This site on thioredoxin from Eubacteriales poses a problem of mixed chemistry. An exposed tryptophan and other nonpolar side chains lie beside a cluster of acidic residues, mostly on loops, so a binder has to cover greasy surface without leaving nearby charges and backbone groups short of partners. The binder here is a nanobody (VHH).

Target sequence: MAKIVSTEEFREEIKNGVTLVDFFATWCGPCKMLAPVLEELATEMEGKAKIIKVDIDESAELADEFRISSVPTMMIFKDGKQEDMMVGFLPKDRIKETLEAHV

Starting nanobody: QLQLVESGGGLVQPGGSLRLSCEASGFVDRILTTYWYRQAPGKQRELVAFITSAGITGYADSVKGRFTISRDNAKNTVYLQMNSLRPEDTAIYYCVTALDMEYDARFYWGKGTPVTVSS

All structures and outcomes are computed rather than measured, and reflect how a predictive model rates each variant's interface. Residues are numbered sequentially along each chain, with no antibody scheme. Each variant is built on the best design so far, called the reference, and compared with it.

F107S puts a small polar residue in place of CDR3's Phe107, which lies against the target's Trp27, Ile56, Ser69, Ser70 and Val71 and shares a backbone hydrogen bond with Ser69. The variant ranks far worse. It yields no reliable model of the complex, so its contacts cannot be read, but serine probably leaves most of the ring's space empty.

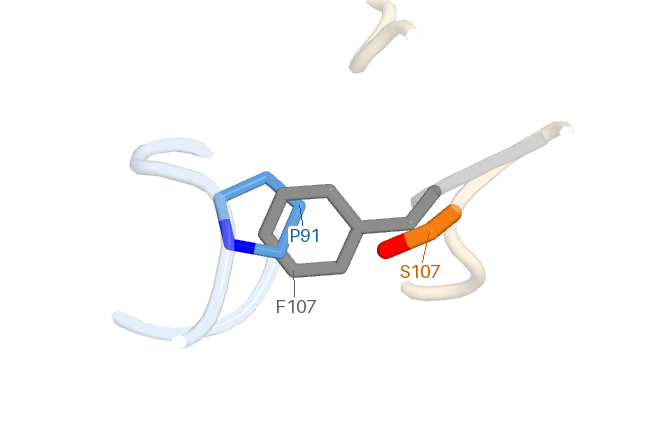
F107S near target Pro91, with the old binder overlaid on the new pose; close-ups show the old side chain in gray, the new one in orange and target residues in blue. Only one of the repeated predictions is pictured each time, with dashes for its possible hydrogen bonds; the description keeps to bonds found in a majority of the models.

G58R adds a long, positive side chain in CDR2, where Gly58 has no consistent contact with the target. This ranks far better and becomes the reference. Arg58 forms a salt bridge with the target's Glu58, while the binder's Leu47 and Phe50 now rest on target Ala60 and Asp57, respectively. The charge pair plausibly settles this face of the nanobody against the acidic patch.

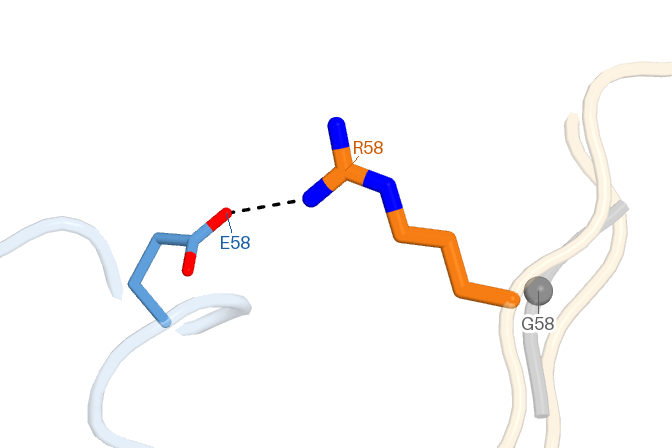
G58R, shown with target Glu58.

In CDR3, A105Q lengthens Ala105, which touches the target's Trp27 and pairs its backbone with that of Val71. The result ranks far worse. No dependable binding arrangement emerges. A likely reason is that a residue held so close by its backbone has little room for a long polar side chain.

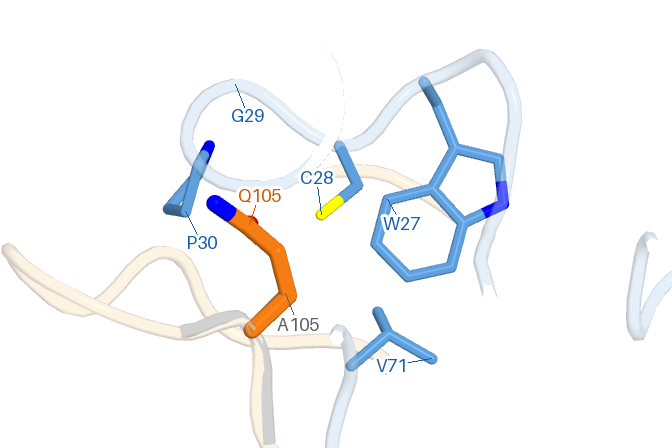
A105Q among target Trp27, Cys28, Gly29, Pro30 and Val71.

D104Q+A105S+F107T alters three CDR3 residues together. Asp104 touches and hydrogen-bonds to target Ser70, while Ala105 and Phe107 both meet target Trp27 and bond to the backbone of the Ser69 to Val71 stretch. The combination ranks far worse, and the nanobody cannot be placed with confidence. Lost nonpolar contact may be responsible, though this variant does not separate the three changes.

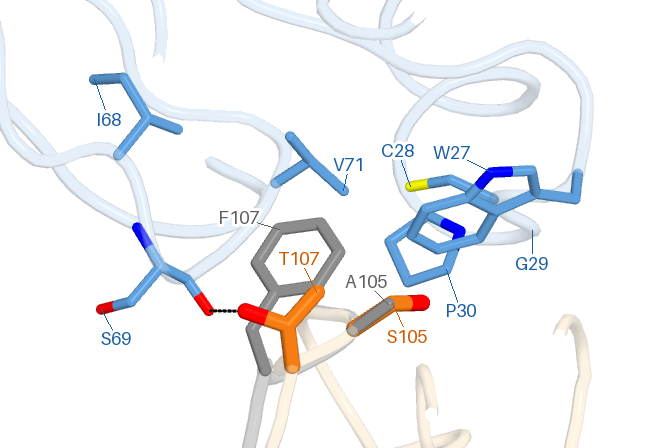
F107T and A105S with target Trp27, Cys28, Gly29, Pro30, Ile68, Ser69 and Val71.

R58N exchanges the CDR2 arginine that pairs with target Glu58 for a shorter, neutral amide. It ranks far worse, so Arg58 stays. Like the original glycine, Asn58 finds no lasting partner, which suggests that this position needs charge, reach or both, beyond simple polarity.

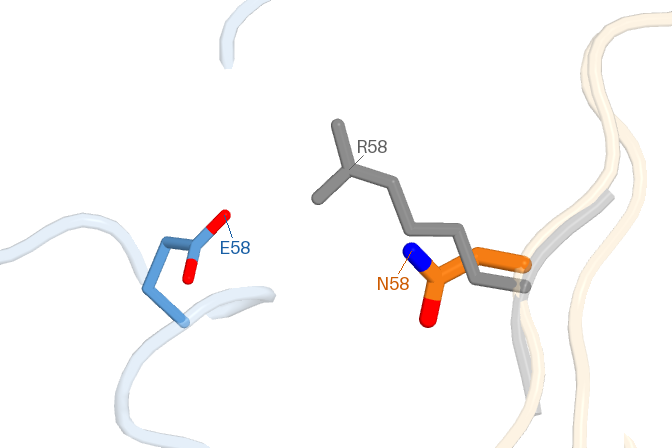
R58N, shown with target Glu58.

T33V replaces a hydroxyl with a methyl group in CDR1. In the reference, Thr33 both leans on target Trp27 and hydrogen-bonds to it. The variant ranks better, and Val33 is carried forward alongside Arg58. Valine keeps the contact with the tryptophan without the hydrogen bond. Since the two side chains have nearly the same shape, nonpolar surface seems to be worth more here than that bond.

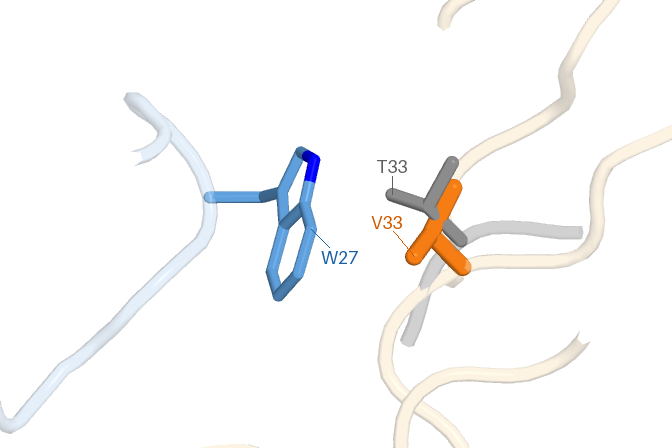
T33V beside target Trp27.

T57I makes a CDR2 residue larger and more hydrophobic; Thr57 has no regular contact with the target. The ranking is about the same, and the reference is kept. Ile57 does not engage the target either. The binder's Thr52 gains a contact with target Trp27, without evident benefit.

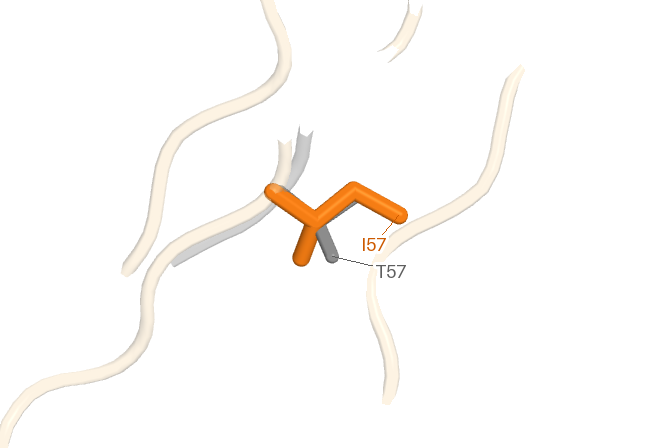
T57I, with no target residue close enough to be drawn.

V33L adds a carbon to Val33, the CDR1 residue resting against target Trp27, and moves its branch point outward. This variant ranks far worse. Leu33 still meets the tryptophan, but the binder's Tyr35 loses its packing against that ring, and Leu47 comes away from target Ala60. The longer side chain may prop the surfaces apart, so size appears to matter here as well as hydrophobicity.

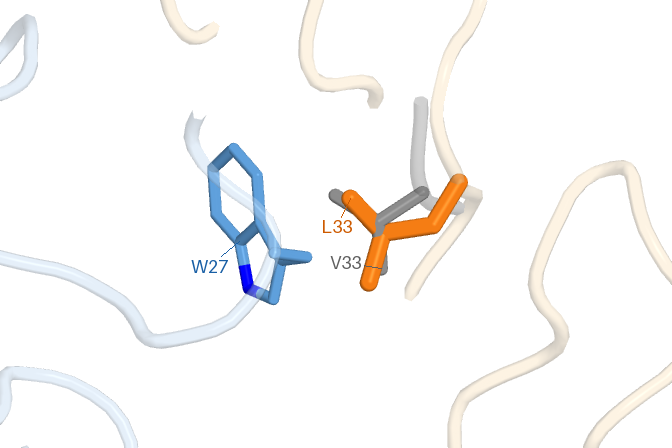
V33L beside target Trp27.

F107T, now as a single change, replaces the CDR3 ring that spans target Trp27, Ile56 and Ser69 to Val71. It ranks far worse than the reference. Thr107 retains the backbone pairing with Ser69 and adds a hydrogen bond to that residue's backbone, but the ring's packing is gone, and the binder's Tyr103 no longer lies against target Phe89. An added polar bond apparently cannot repay the lost nonpolar surface.

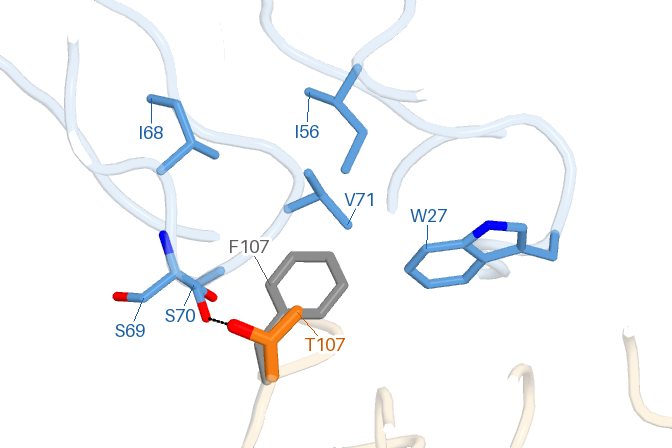
F107T with target Trp27, Ile56, Ile68, Ser69, Ser70 and Val71.

S53K introduces a positive charge at CDR2's Ser53, which makes no persistent contact with the target. The variant ranks roughly level with the reference and is not adopted. Lys53 also lacks a steady partner, suggesting that positive charge does little unless it is placed to meet one of the target's acids.

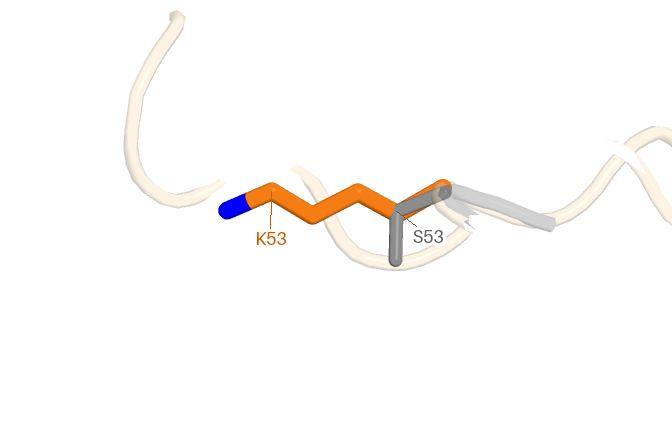
S53K, with no target residue within drawing distance.

F107V puts a compact hydrophobic residue in place of Phe107, the CDR3 contact for target Trp27, Ile56 and Ser69 to Val71. The ranking is far worse. Val107 keeps the backbone bond but touches only Ser69, and the binder's Leu47 loses target Ala60. Taken with serine and threonine, this implies that the position needs the size and reach of the ring.

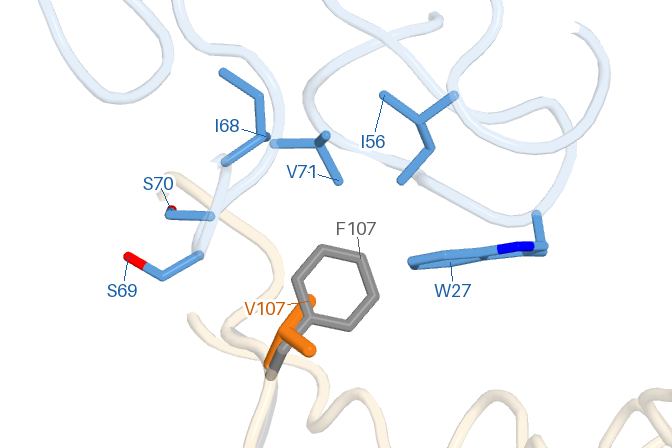
F107V with target Trp27, Ile56, Ile68, Ser69, Ser70 and Val71.

Y35F removes the hydroxyl from CDR1's Tyr35, which lies against target Trp27 and Asp57 and hydrogen-bonds to both. Without it the design ranks far worse. Phe35 retains only the packing with Trp27, and the contact between binder Leu47 and target Ala60 also disappears. The hydroxyl probably ties the tryptophan side of the site to the acidic side.

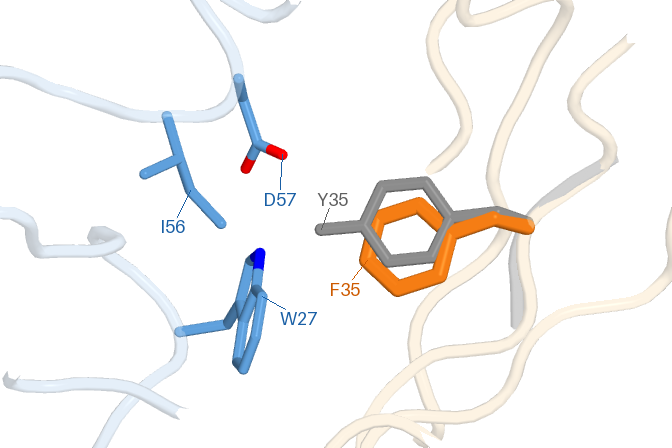
Y35F with target Trp27, Ile56 and Asp57.

Y103F makes the same chemical change in CDR3, where Tyr103 sits against target Phe89 and the two backbones share a hydrogen bond. The ranking hardly moves, and Tyr103 remains. Phe103 preserves both interactions, so this position seems to work through its ring and backbone, with no need for the hydroxyl.

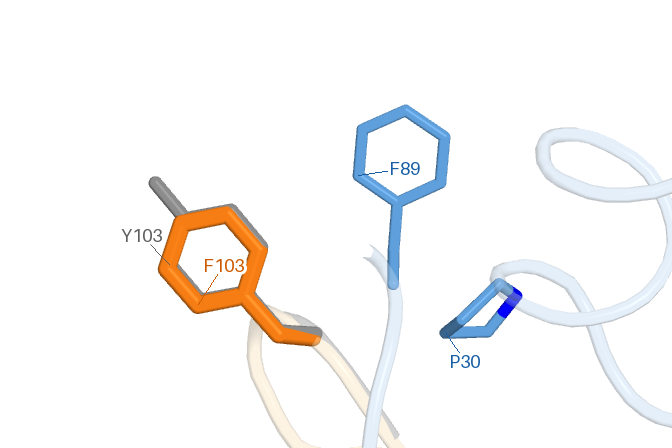
Y103F with target Pro30 and Phe89.

V33A+R58N+A105L changes one residue in each CDR. Val33 and Ala105 touch target Trp27, Ala105 also bonds to the backbone of Val71, and Arg58 pairs with target Glu58. Together the changes rank far worse. Ala33 still reaches the tryptophan, and Leu105 keeps the alanine's contacts while adding target Cys28, but the salt bridge is gone and binder Leu47 leaves target Ala60. R58N was very costly alone and could account for the result; the effects of the other two changes remain unresolved.

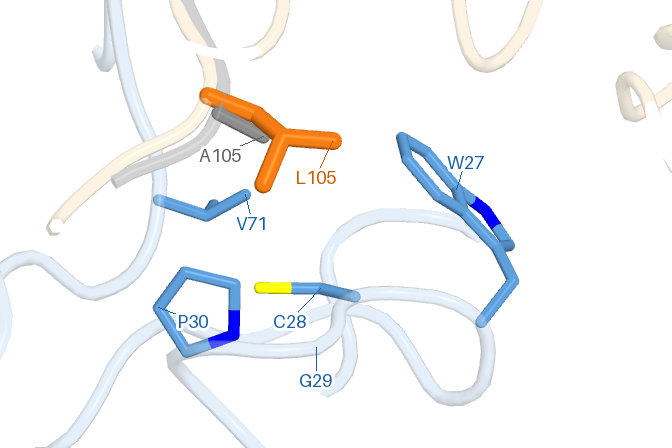
A105L among target Trp27, Cys28, Gly29, Pro30 and Val71.

F50D substitutes an acid for CDR2's Phe50, whose ring rests on target Asp57. The variant ranks far worse. Asp50 now holds a negative charge close to that of Asp57, and the binder's Leu47 and Tyr103 lose their packing with target Ala60 and Phe89. Arg58 gains a salt bridge to Asp57, but repulsion and the missing ring likely outweigh it.

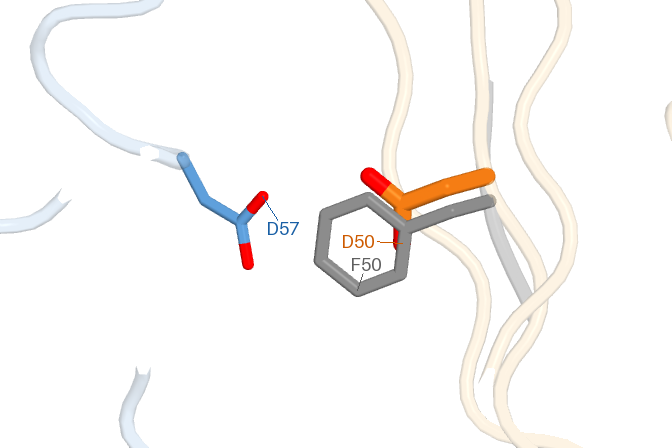
F50D beside target Asp57.

S53K+T57I+D100L combines two CDR2 changes with the replacement of an acid by leucine in CDR3. None of the three old residues is in steady contact with the target. This variant ranks better and becomes the reference. Leu100 settles against target Pro30 and binder Thr52 meets target Trp27, while Lys53 and Ile57 remain unengaged. Leucine suits the proline's nonpolar ring, and the other two changes made little difference singly, so D100L is a plausible source of the gain. It is not tested alone, however, and a joint effect remains possible.

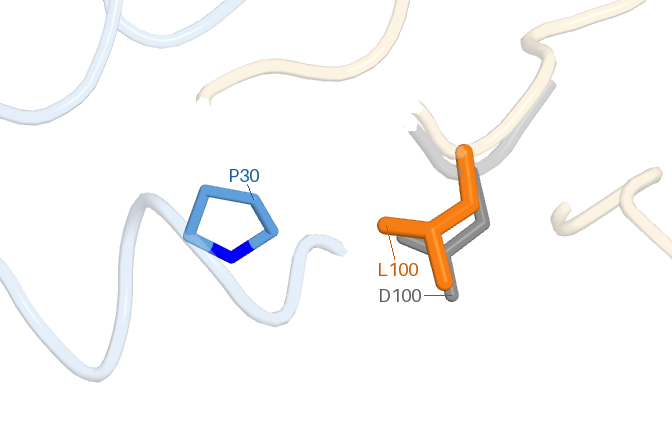
D100L beside target Pro30.

The best design overall carries T33V+S53K+T57I+G58R+D100L. It ranks far better than the start, and its interface is predicted with confidence.

Final nanobody: QLQLVESGGGLVQPGGSLRLSCEASGFVDRILVTYWYRQAPGKQRELVAFITKAGIIRYADSVKGRFTISRDNAKNTVYLQMNSLRPEDTAIYYCVTALLMEYDARFYWGKGTPVTVSS

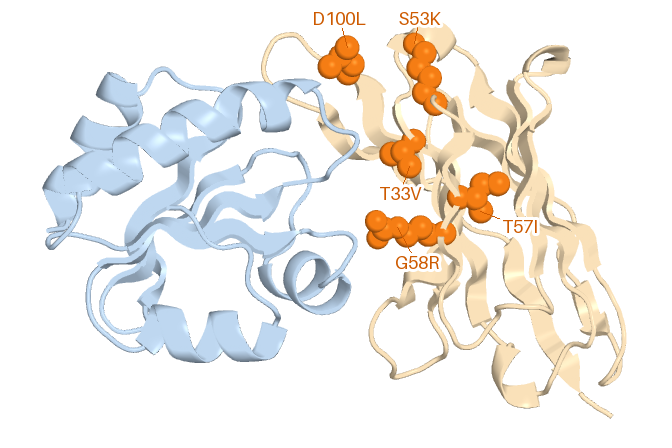
The whole final complex, with the target in pale blue, the binder in pale orange and the side chains that differ from the start as orange spheres.

The predictions favor a binder that closely surrounds the target's Trp27, here with Leu32, Val33, Tyr35, Thr52, Ala98, Ala105 and Phe107. Of the residues tried, the preferred ones are a large aromatic ring at binder position 107, a compact nonpolar valine at 33, a small alanine at 105, and a tyrosine at 35 that can hydrogen-bond to both Trp27 and Asp57. CDR3 also pairs its backbone with target Ser69, Val71 and Phe89. Either tyrosine or phenylalanine serves at binder position 103, and leucine at 100 may help by covering target Pro30.

On the acidic side, the predictions favor arginine at binder position 58 reaching target Glu58, with Phe50 against target Asp57. The framework completes this edge in the final model, with Leu47 on target Ala60 and Gln44 hydrogen-bonding to target Asp64 and the backbone of Glu61. The changes to avoid are shrinking binder residue 107, lengthening 33 or 105, removing the hydroxyl at 35, putting a short neutral residue at 58, and placing an acid at 50 next to the target's own Asp57.